Antibody mutations at a charged site on a nuclear transport factor 2 family protein

A surface crowded with both acidic and basic side chains poses an awkward problem: water already solvates these groups well, and a binder must replace that water with suitable partners. The site studied here, on a nuclear transport factor 2 family protein from Streptomycetaceae, spread such groups across helices, loops and strands.

Target sequence: MERLWERWVDLWNGDFAAAADLVGERLEARLPRVGMPEEGTLTDGAALAAWIVDFRSAFRDARFSTELGPFAVSGPDGHRYLVARWRCEGVWDGGTALGARAAPGTRVAYSGTDVLRIGPDGRFDGYWLSDDQLGVFSRLEAPVPAWT

Starting antibody Fv: VH: EVQLQESGPSLVKPSQTLSLTCSVTGDSVSSGMWSWIRKFPGNKLEYMGYIRSSGSANYHPSLKSRISITRDTSKNQHYLQLSSVTTEDTATYYCANDLGTYWGEGTLVTVSA VL: DIVLTQSPATLSVTPGDSVSLSCRASQSVDNDLHWYQQKSHESPRLLIKYASYLMSGIPSRFSGSGSGTDFTLSINSVETEDFGMYFCQQDESTPSTFGGGTKLEIK

Predicted complex (target, then binder):
């Protein structure tokens, strides 16, 4: 399981050719945030790799690392899952994307949690993302809601 | 088609460094993970370690002090170095992709005075 | 380290027989258990991944079952090309380890 998570991190760090070996024929993805692909469009490894390429284009040197885990768990449905926390660090080069006002060269760091479902052939067929979007928007000096 | 081939000396003296090359065709060593496995006399297999697409390597804990796995992406090769060898290191050495779907032919290395 | 114990060490059969090869782990490896075949003078060949997933190009007479600590490779109607060594490998816990093998030989 640890090596399977390492391959996922390597994919996010630029090993896009590995997507076909890592992601099953179909991928169920749940990405509930602004700036994510439209629901129903991230359905296979090729679509995932293309999304990762697009995400990374907003940064000069985006780098993902493991913050906690991975943890392997079995669900009551017989499915197996990997759960881990990651950290992303990068240098902003995305202009006004996401409403950003930060200068080029601003450092951004944020974290998230991935839940990955493992199919019968050992490839991922499910992906649930939660991340610190408010932290990202704050670092980019983009509009964020206030508590007051 | 992906093919892997081990090359290097078949005889190494005790205390020397064992150096092996894995040549890969049909795939890139810059993508995926690449492993070294050895088979001792008596059919015992040992997973020695692997190199990630980032270039970082991970090793079997018992070998960590004397093993190095590296690569050269321009030659499409990855390498095994095992220092301070003894007769206990006599084995057939295989390179493989980490998924286990492609293996080299194996090369017998004998450590003998 | 997780120890994988394969039994029997040697299995002598006639072509056409059906056989089962055992692999037992010293602690749970969930389903992260894989089966390889190695014929004389050949490299290992991956047959089964994650206990029961049959690899592409492997004959359907091969099947795998089990989870946790007790795993079985089954060969229905052994053919002459099936004789050789069979190894299990776990990859749940570092370091990854292999079983001692079962030799399938002609009676």
């Amino acid at each position: 399981m640890e090596r399977l998570w390492e391959r996922w991190v390597d994919l996010w760090n630029g090993d896009f050719a590995a997507a076909a070996d890592l992601v099953g024929e179909r991928l169920e993805a749940r990405l509930p945030r602004v700036g994510m692909p439209e629901e129903g469009t991230l359905t296979d490894g090729a679509a995932l790799a293309a999304w990762i390429v697009d995400f990374r284009s907003a940064f000069r040197d985006a780098r993902f690392s493991t913050e906690l885990g991975p943890f392997a768990v079995s669900g009551p449905d017989g499915h197996r899952y990997l759960v881990a926390r990651w950290r992303c660090e990068g240098v902003w080069d995305g202009g006004t994307a996401l409403g950003a006002r930060a200068a080029p060269g601003t450092r951004v760091a944020y974290s998230g949690t991935d839940v990955l479902r493992i199919g019968p052939d050992g490839r991922f067929d499910g992906y649930w993302l939660s991340d610190d979007q408010l932290g990202v928007f704050s670092r980019l000096e983009a509009p964020v809601p206030a508590w007051t | 088609e992906v093919q892997l081939q081990e090359s290097g000396p078949s005889l190494v003296k005790p205390s020397q460094t064992l150096s092996l090359t894995c040549s890969v065709t049909g795939d890139s060593v810059s993508s995926g993970m690449w492993s070294w496995i050895r088979k001792f006399p008596g059919n015992k297999l040992e997973y020695m370690g692997y190199i990630r697409s980032s270039g970082s390597a991970n090793y079997h804990p018992s070998l960590k002090s004397r093993i190095s796995i590296t690569r050269d992406t321009s030659k499409n090769q990855h390498y095994l170095q095992l220092s301070s060898v003894t007769t206990e290191d006599t084995a057939t050495y295989y390179c493989a992709n980490d998924l286990g779907t492609y293996w080299g032919e194996g090369t017998l290395v004998t450590v003998s005075a | 380290d997780i120890v994988l114990t394969q039994s029997p060490a040697t299995l002598s059969v006639t072509p056409g027989d059906s056989v089962s090869l055992s692999c037992r782990a010293s602690q749970s490896v969930d389903n992260d258990l894989h089966w390889y075949q190695q014929k004389s003078h050949e490299s290992p060949r991956l047959l089964i991944k994650y206990a029961s997933y049959l690899m592409s190009g492997i004959p359907s007479r091969f099947s795998g079952s089990g989870s946790g600590t007790d795993f079985t490779l089954s060969i229905n109607s052994v053919e002459t090309e099936d004789f050789g060594m069979y190894f299990c490998q776990q990859d749940e816990s570092t370091p990854s380890t292999f079983g001692g093998g079962t030799k399938l030989e002609i009676k």

Heavy- and light-chain residues carry the prefixes H: and L:, target residues carry none, and numbering is sequential along each chain. All structures and binding changes were computed predictions, not measurements. Each round was compared with the baseline, the best design up to that point.

Round 1 combined H:Gly32→Thr + H:Asp98→Asn + L:Tyr53→Trp. The glycine backbone had hydrogen-bonded to Asp15, the aspartate had formed salt bridges with Arg3 and Arg7, and the tyrosine had rested against Pro120 and Asp121. The modelled interaction became much weaker, and the starting design remained the baseline. The variant could not be placed reliably. Removing the negative charge between the arginines was one plausible cause.

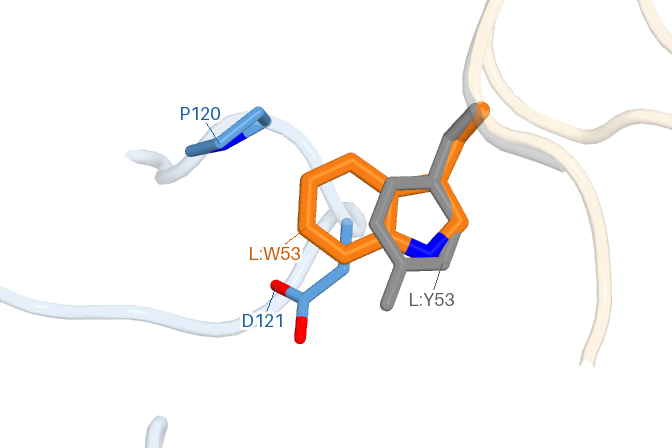
L:Tyr53→Trp is overlaid on the earlier design's pose near Pro120 and Asp121, with the old side chain gray, the new one orange and target residues blue. Each close-up shows one of several predicted models, with close polar atoms joined by dashes; the text counts only contacts that most of the models share.

Round 2 introduced L:Val29→Ile + L:Thr94→Lys + L:Pro95→Ile. Only the threonine had been in contact, grazing Glu2. The modelled interface improved, and all three mutations entered the baseline. L:Lys94 lay against Glu2, made a backbone hydrogen bond to Arg3 and formed a salt bridge with Glu6. L:Ile95 brushed Arg3, while L:Ile29 made no lasting contact. Nearby, L:Asp32 gained packing against Met1 and a salt bridge with Arg80. A positive charge reaching the acidic helix was a likely contributor, although its effect was not isolated.

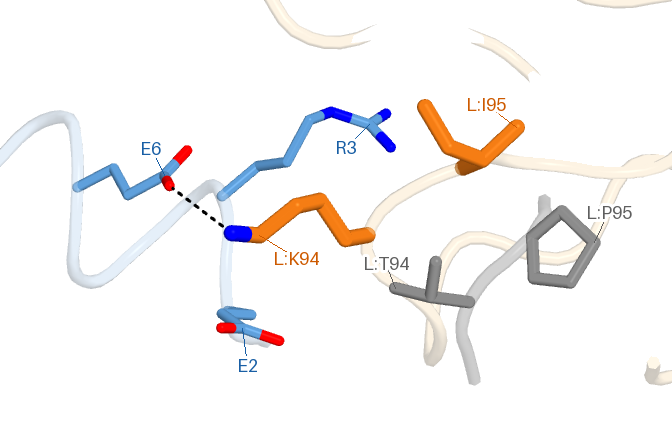
L:Thr94→Lys and L:Pro95→Ile are shown with Glu2, Arg3 and Glu6.

Round 3 tested H:Gly32→Ala + H:Leu99→Tyr + L:Ile95→Pro. The glycine had bonded to Asp15, the leucine had lain against Arg7 and Asp21, and the isoleucine had lightly touched Arg3. This variant scored far below the baseline and was dropped. Its position on the target was uncertain. Added bulk on the heavy chain, or the restored proline, may have disturbed the fit of the loops.

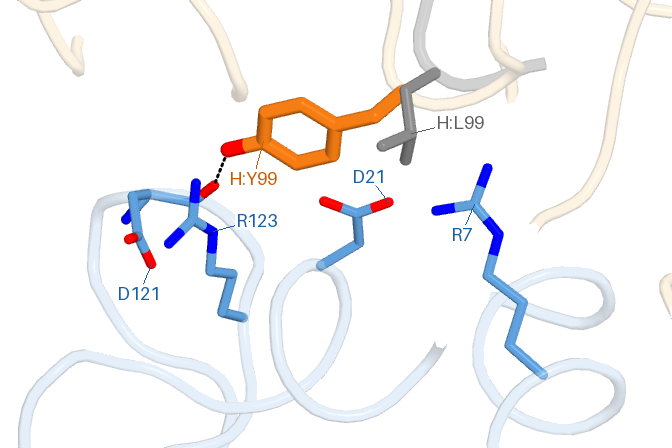
H:Leu99→Tyr is shown with Arg7, Asp21, Asp121 and Arg123.

Round 4 paired H:Ser31→Ala + H:Leu99→Met. The serine had hydrogen-bonded to Asp15 and the Ala18 backbone, and the leucine had contacted Arg7 and Asp21. The pair was predicted to be highly damaging. Alanine, lacking a hydroxyl, merely skimmed Asp15 and Ala17, and methionine only grazed Arg7. H:Tyr47 gained a hydrogen bond to Arg3, but L:Asp91 lost its bonds to Met1 and Arg3, suggesting that the disturbance spread across the interface.

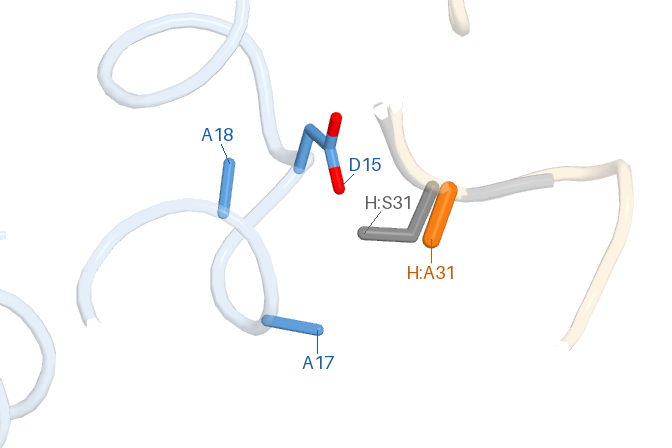
H:Ser31→Ala is shown with Asp15, Ala17 and Ala18.

In round 5, the mutations were H:Arg52→Pro + L:Tyr50→Leu. The arginine had formed salt bridges with Glu6 and Asp10, and the tyrosine had covered Asp121 and Gly122. The calculation strongly disfavored the result. Both replacements made only glancing contacts, and H:Ser53 lost its hydrogen bond to Asp15. A new bond from L:Lys49 to the Asp121 backbone apparently could not offset the missing charge and aromatic surface.

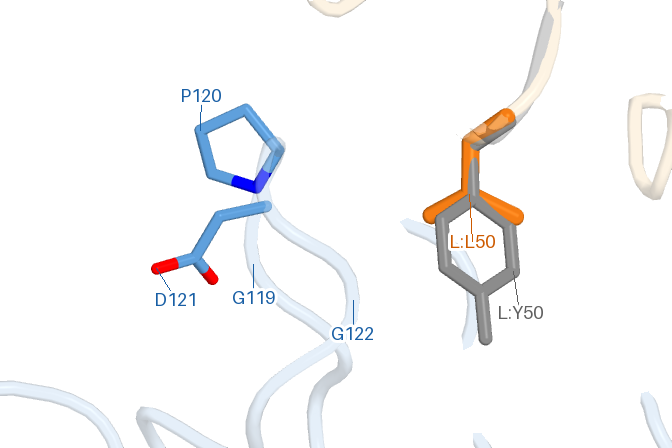
L:Tyr50→Leu is shown with Gly119, Pro120, Asp121 and Gly122.

Round 6 made H:Gly32→Phe + H:Ser53→Gly. Both original residues had hydrogen-bonded to Asp15, and the serine also to Asp10. The modelled interface deteriorated sharply, and no dependable binding geometry emerged. Removing a hydroxyl while introducing a large ring may have left these carboxylates poorly accommodated.

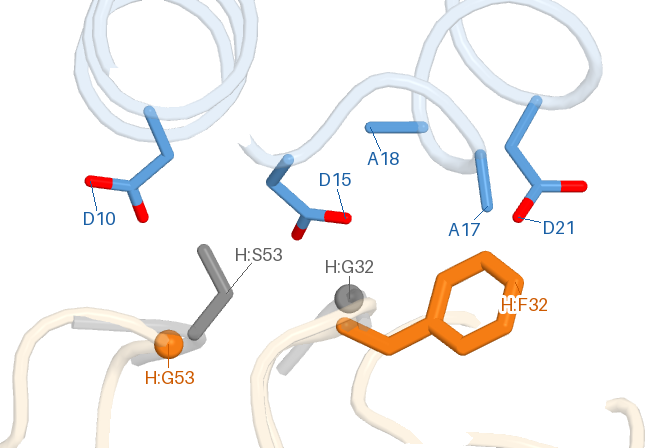
H:Ser53→Gly and H:Gly32→Phe are shown with Asp10, Asp15, Ala17, Ala18 and Asp21.

Round 7 introduced H:Ser56→Ile + H:Thr101→Asp, in the second and third heavy-chain binding loops. Neither original residue had touched the target consistently. The pair was predicted to be advantageous and joined the baseline. The new side chains also made no steady contact. Elsewhere, framework residue L:Lys49 settled against Asp121 and hydrogen-bonded to its backbone, while L:Asp32 lost its packing against Met1. An indirect effect on loop shape was possible, but the contacts did not clearly explain the gain.

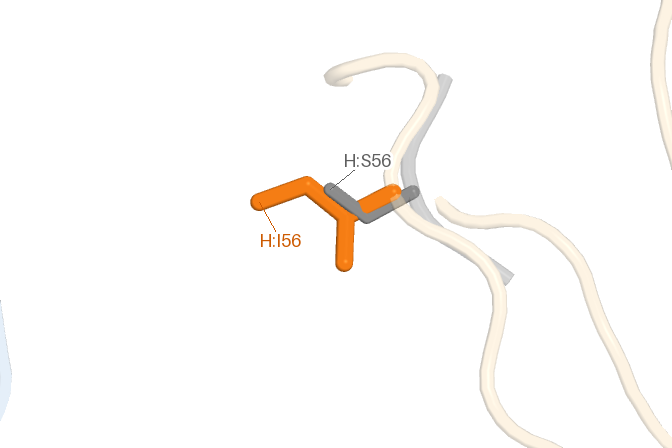
H:Ser56→Ile is shown with no target residue close enough to be drawn.

Round 8 combined H:Tyr50→Gly + H:Asp98→Thr + L:Asp32→Ser. The tyrosine had lain against Arg3 and hydrogen-bonded to Glu6, H:Asp98 had paired with Arg3 and Arg7, and L:Asp32 with Arg80. The variant scored far below the baseline, with no trustworthy placement. Losing an aromatic wall together with acidic partners probably left the target's arginines poorly supported.

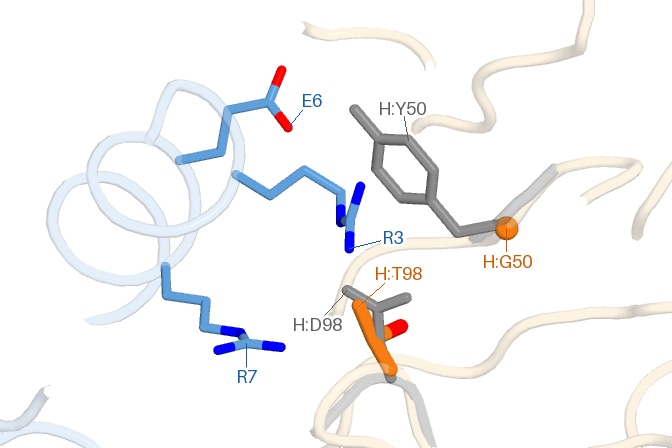
H:Asp98→Thr and H:Tyr50→Gly are overlaid on the earlier design's pose near Arg3, Glu6 and Arg7.

Round 9 examined H:Arg52→Lys + H:Asn58→Asp + L:Lys49→Ala. The arginine had bridged Glu6 and Asp10, the asparagine had grazed Glu6, and the lysine had bonded to the Asp121 backbone. The modelled interaction weakened greatly. H:Lys52 kept the salt bridge with Glu6 but not with Asp10, H:Asp58 put negative charge beside Glu6, and L:Ala49 lost contact. Lysine's compact ammonium group may have been unable to span the acids as arginine's broad guanidinium had, with repulsion possibly adding to the cost.

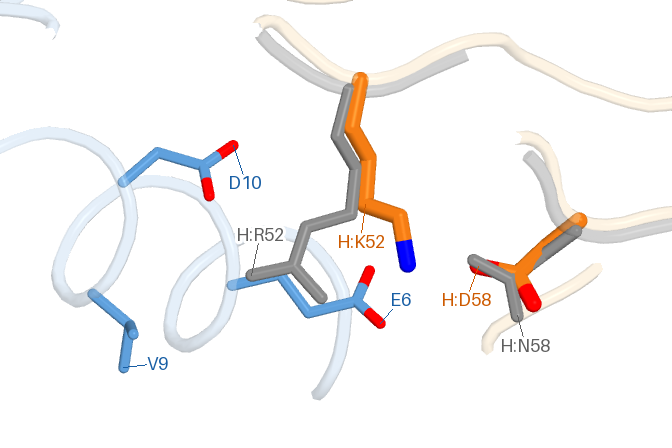
H:Arg52→Lys and H:Asn58→Asp are shown with Glu6, Val9 and Asp10.

Round 10 paired H:Asp98→Tyr + L:Glu92→Ala. The aspartate had formed salt bridges with Arg3 and Arg7, whereas the glutamate had only skimmed Met1, Glu2 and Arg80. These mutations were heavily disfavored by the calculation. The tyrosine lay against both arginines without balancing their charge, and the alanine brushed Met1 and Glu2. H:Leu99 lost contact with Asp21, and L:Lys94 lost its bond to Arg3. Aromatic packing seemed a poor substitute for ion pairing here.

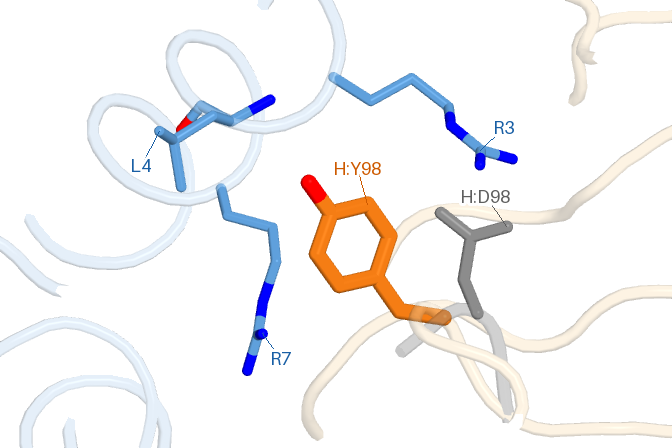
H:Asp98→Tyr is shown with Arg3, Leu4 and Arg7.

Round 11 tested H:Tyr50→Phe + H:Leu99→Phe + L:Asp30→Lys. The tyrosine had contacted Arg3 and Glu6, the leucine Asp21, and the aspartate Arg80. The modelled interface deteriorated severely, and the antibody's position was left unresolved. Possible causes included loss of the hydroxyl that bonded to Glu6, a poorly fitting ring near Asp21, and a positive charge facing Arg80.

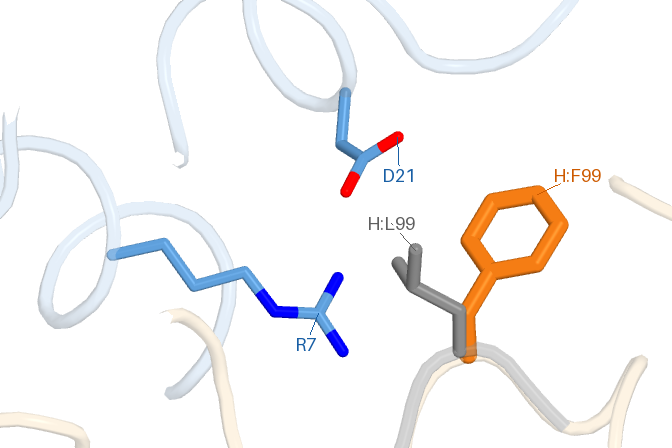
H:Leu99→Phe is overlaid on the earlier design's pose near Arg7 and Asp21.

Round 12 made H:Arg52→Asn + H:Leu99→Gln + L:Ile95→Asp. The arginine had paired with Glu6 and Asp10, the leucine had rested on Asp21, and the isoleucine had brushed Arg3. The combination was predicted to be very damaging. Asparagine managed only a hydrogen bond to Glu6, glutamine lay against Arg7 instead of Asp21, and the aspartate found no steady partner. L:Lys49 and L:Asp91 also lost backbone bonds to Asp121 and Met1, respectively. A short, neutral amide was probably inadequate for the acidic patch.

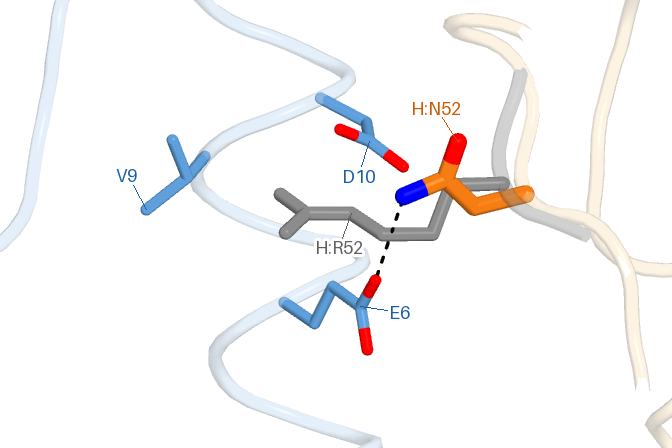
H:Arg52→Asn is shown with Glu6, Val9 and Asp10.

Round 13 combined H:Gly32→Arg + H:Arg52→His + L:Tyr50→Val. The original residues had engaged Asp15, the Glu6 and Asp10 pair, and the Asp121–Gly122 segment, respectively. The variant scored far below the baseline and could not be positioned with confidence. Histidine, shorter and mostly neutral, was unlikely to preserve the salt bridges, and an arginine at H:32 may have lacked room despite the nearby acids.

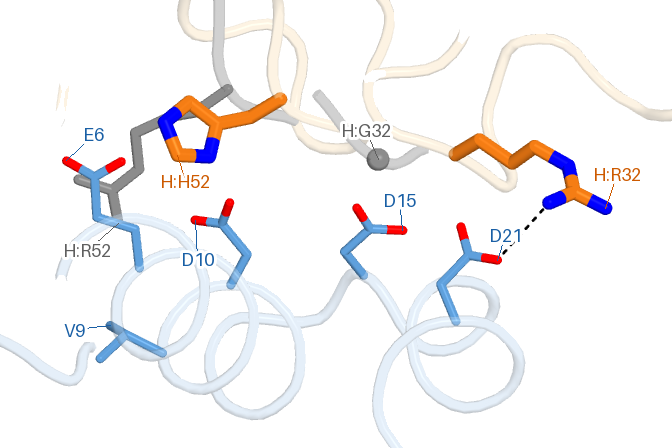
H:Arg52→His and H:Gly32→Arg are shown with Glu6, Val9, Asp10, Asp15 and Asp21.

Round 14 introduced H:Asp98→Ile + L:Tyr50→Thr + L:Ile95→Leu. The aspartate had paired with Arg3 and Arg7, the tyrosine had covered Asp121 and Gly122, and the isoleucine had grazed Arg3. The modelled interaction became far weaker. H:Ile98 retained only packing against Arg3, L:Thr50 hydrogen-bonded to the Pro120 backbone, and L:Leu95 made no lasting contact. New bonds from H:Tyr47 to Arg3 and from L:Glu92 to Met1 apparently did not compensate for the lost salt bridges and ring.

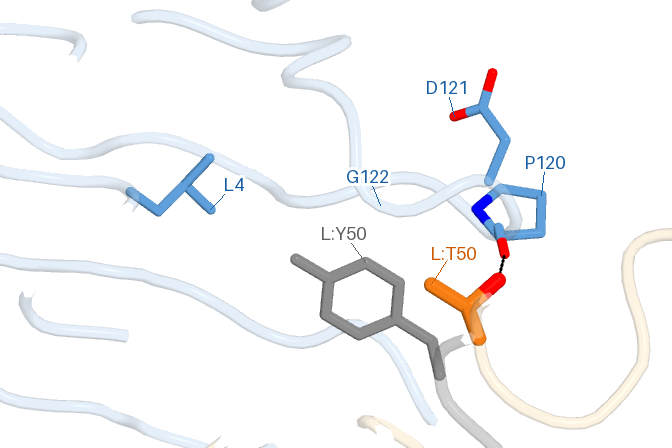
L:Tyr50→Thr is shown with Leu4, Pro120, Asp121 and Gly122.

Round 15 tested H:Met33→Ser + H:Arg52→Ala + L:Ile95→Asn. The methionine had lain across Glu6 and Arg7, the arginine had bridged Glu6 and Asp10, and the isoleucine had lightly touched Arg3. The calculation strongly disfavored this set and gave no reliable arrangement of the complex. Shortening both heavy-chain side chains probably removed packing and charge pairing from the same helix.

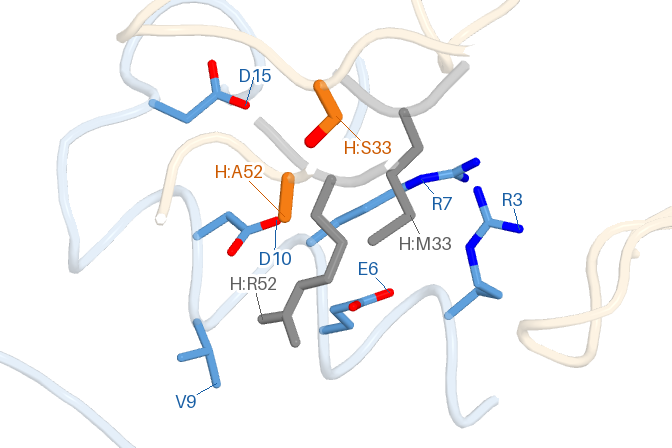
H:Arg52→Ala and H:Met33→Ser are shown with Arg3, Glu6, Arg7, Val9, Asp10 and Asp15.

The best design was the round 7 baseline, carrying H:Ser56→Ile + H:Thr101→Asp + L:Val29→Ile + L:Thr94→Lys + L:Pro95→Ile. It scored far above the starting design, and its interface was predicted with confidence.

Final sequence: VH: EVQLQESGPSLVKPSQTLSLTCSVTGDSVSSGMWSWIRKFPGNKLEYMGYIRSSGIANYHPSLKSRISITRDTSKNQHYLQLSSVTTEDTATYYCANDLGDYWGEGTLVTVSA VL: DIVLTQSPATLSVTPGDSVSLSCRASQSIDNDLHWYQQKSHESPRLLIKYASYLMSGIPSRFSGSGSGTDFTLSINSVETEDFGMYFCQQDESKISTFGGGTKLEIK

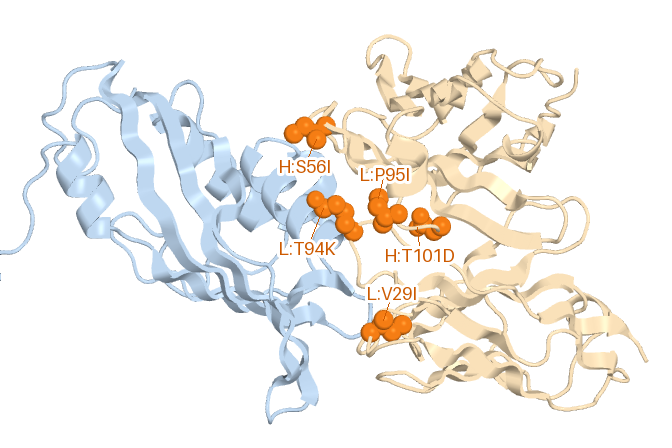
The final complex is shown with the target pale blue, the binder pale orange and side chains that differ from the start as orange spheres.

Because mutations always came in groups, the preferences of individual positions remained inferences. Overall, the predictions favored matching charges along the target's N-terminal helix: aspartate at H:98 for Arg3 and Arg7, aspartate at L:91 for Arg3, arginine at H:52 for Glu6 and Asp10, and lysine at L:94 for Glu6. H:Met33, H:Tyr50 and H:Leu99 supplied the surrounding packing. Asp15 was best served by the small H:Ser31, H:Gly32 and H:Ser53. Arg80 was met by the acidic or polar L:Asp30, L:Asn31 and L:Asp32, and the Pro120–Gly122 segment by L:Tyr50, L:Tyr53 and L:Lys49.

The predictions argued against neutralizing H:Asp98, replacing H:Arg52 even with lysine, enlarging H:Gly32, exchanging H:Leu99, shrinking either Tyr50, or placing like charges beside Glu6 or Arg80. They favored keeping this core intact and changing positions that had made little or no contact.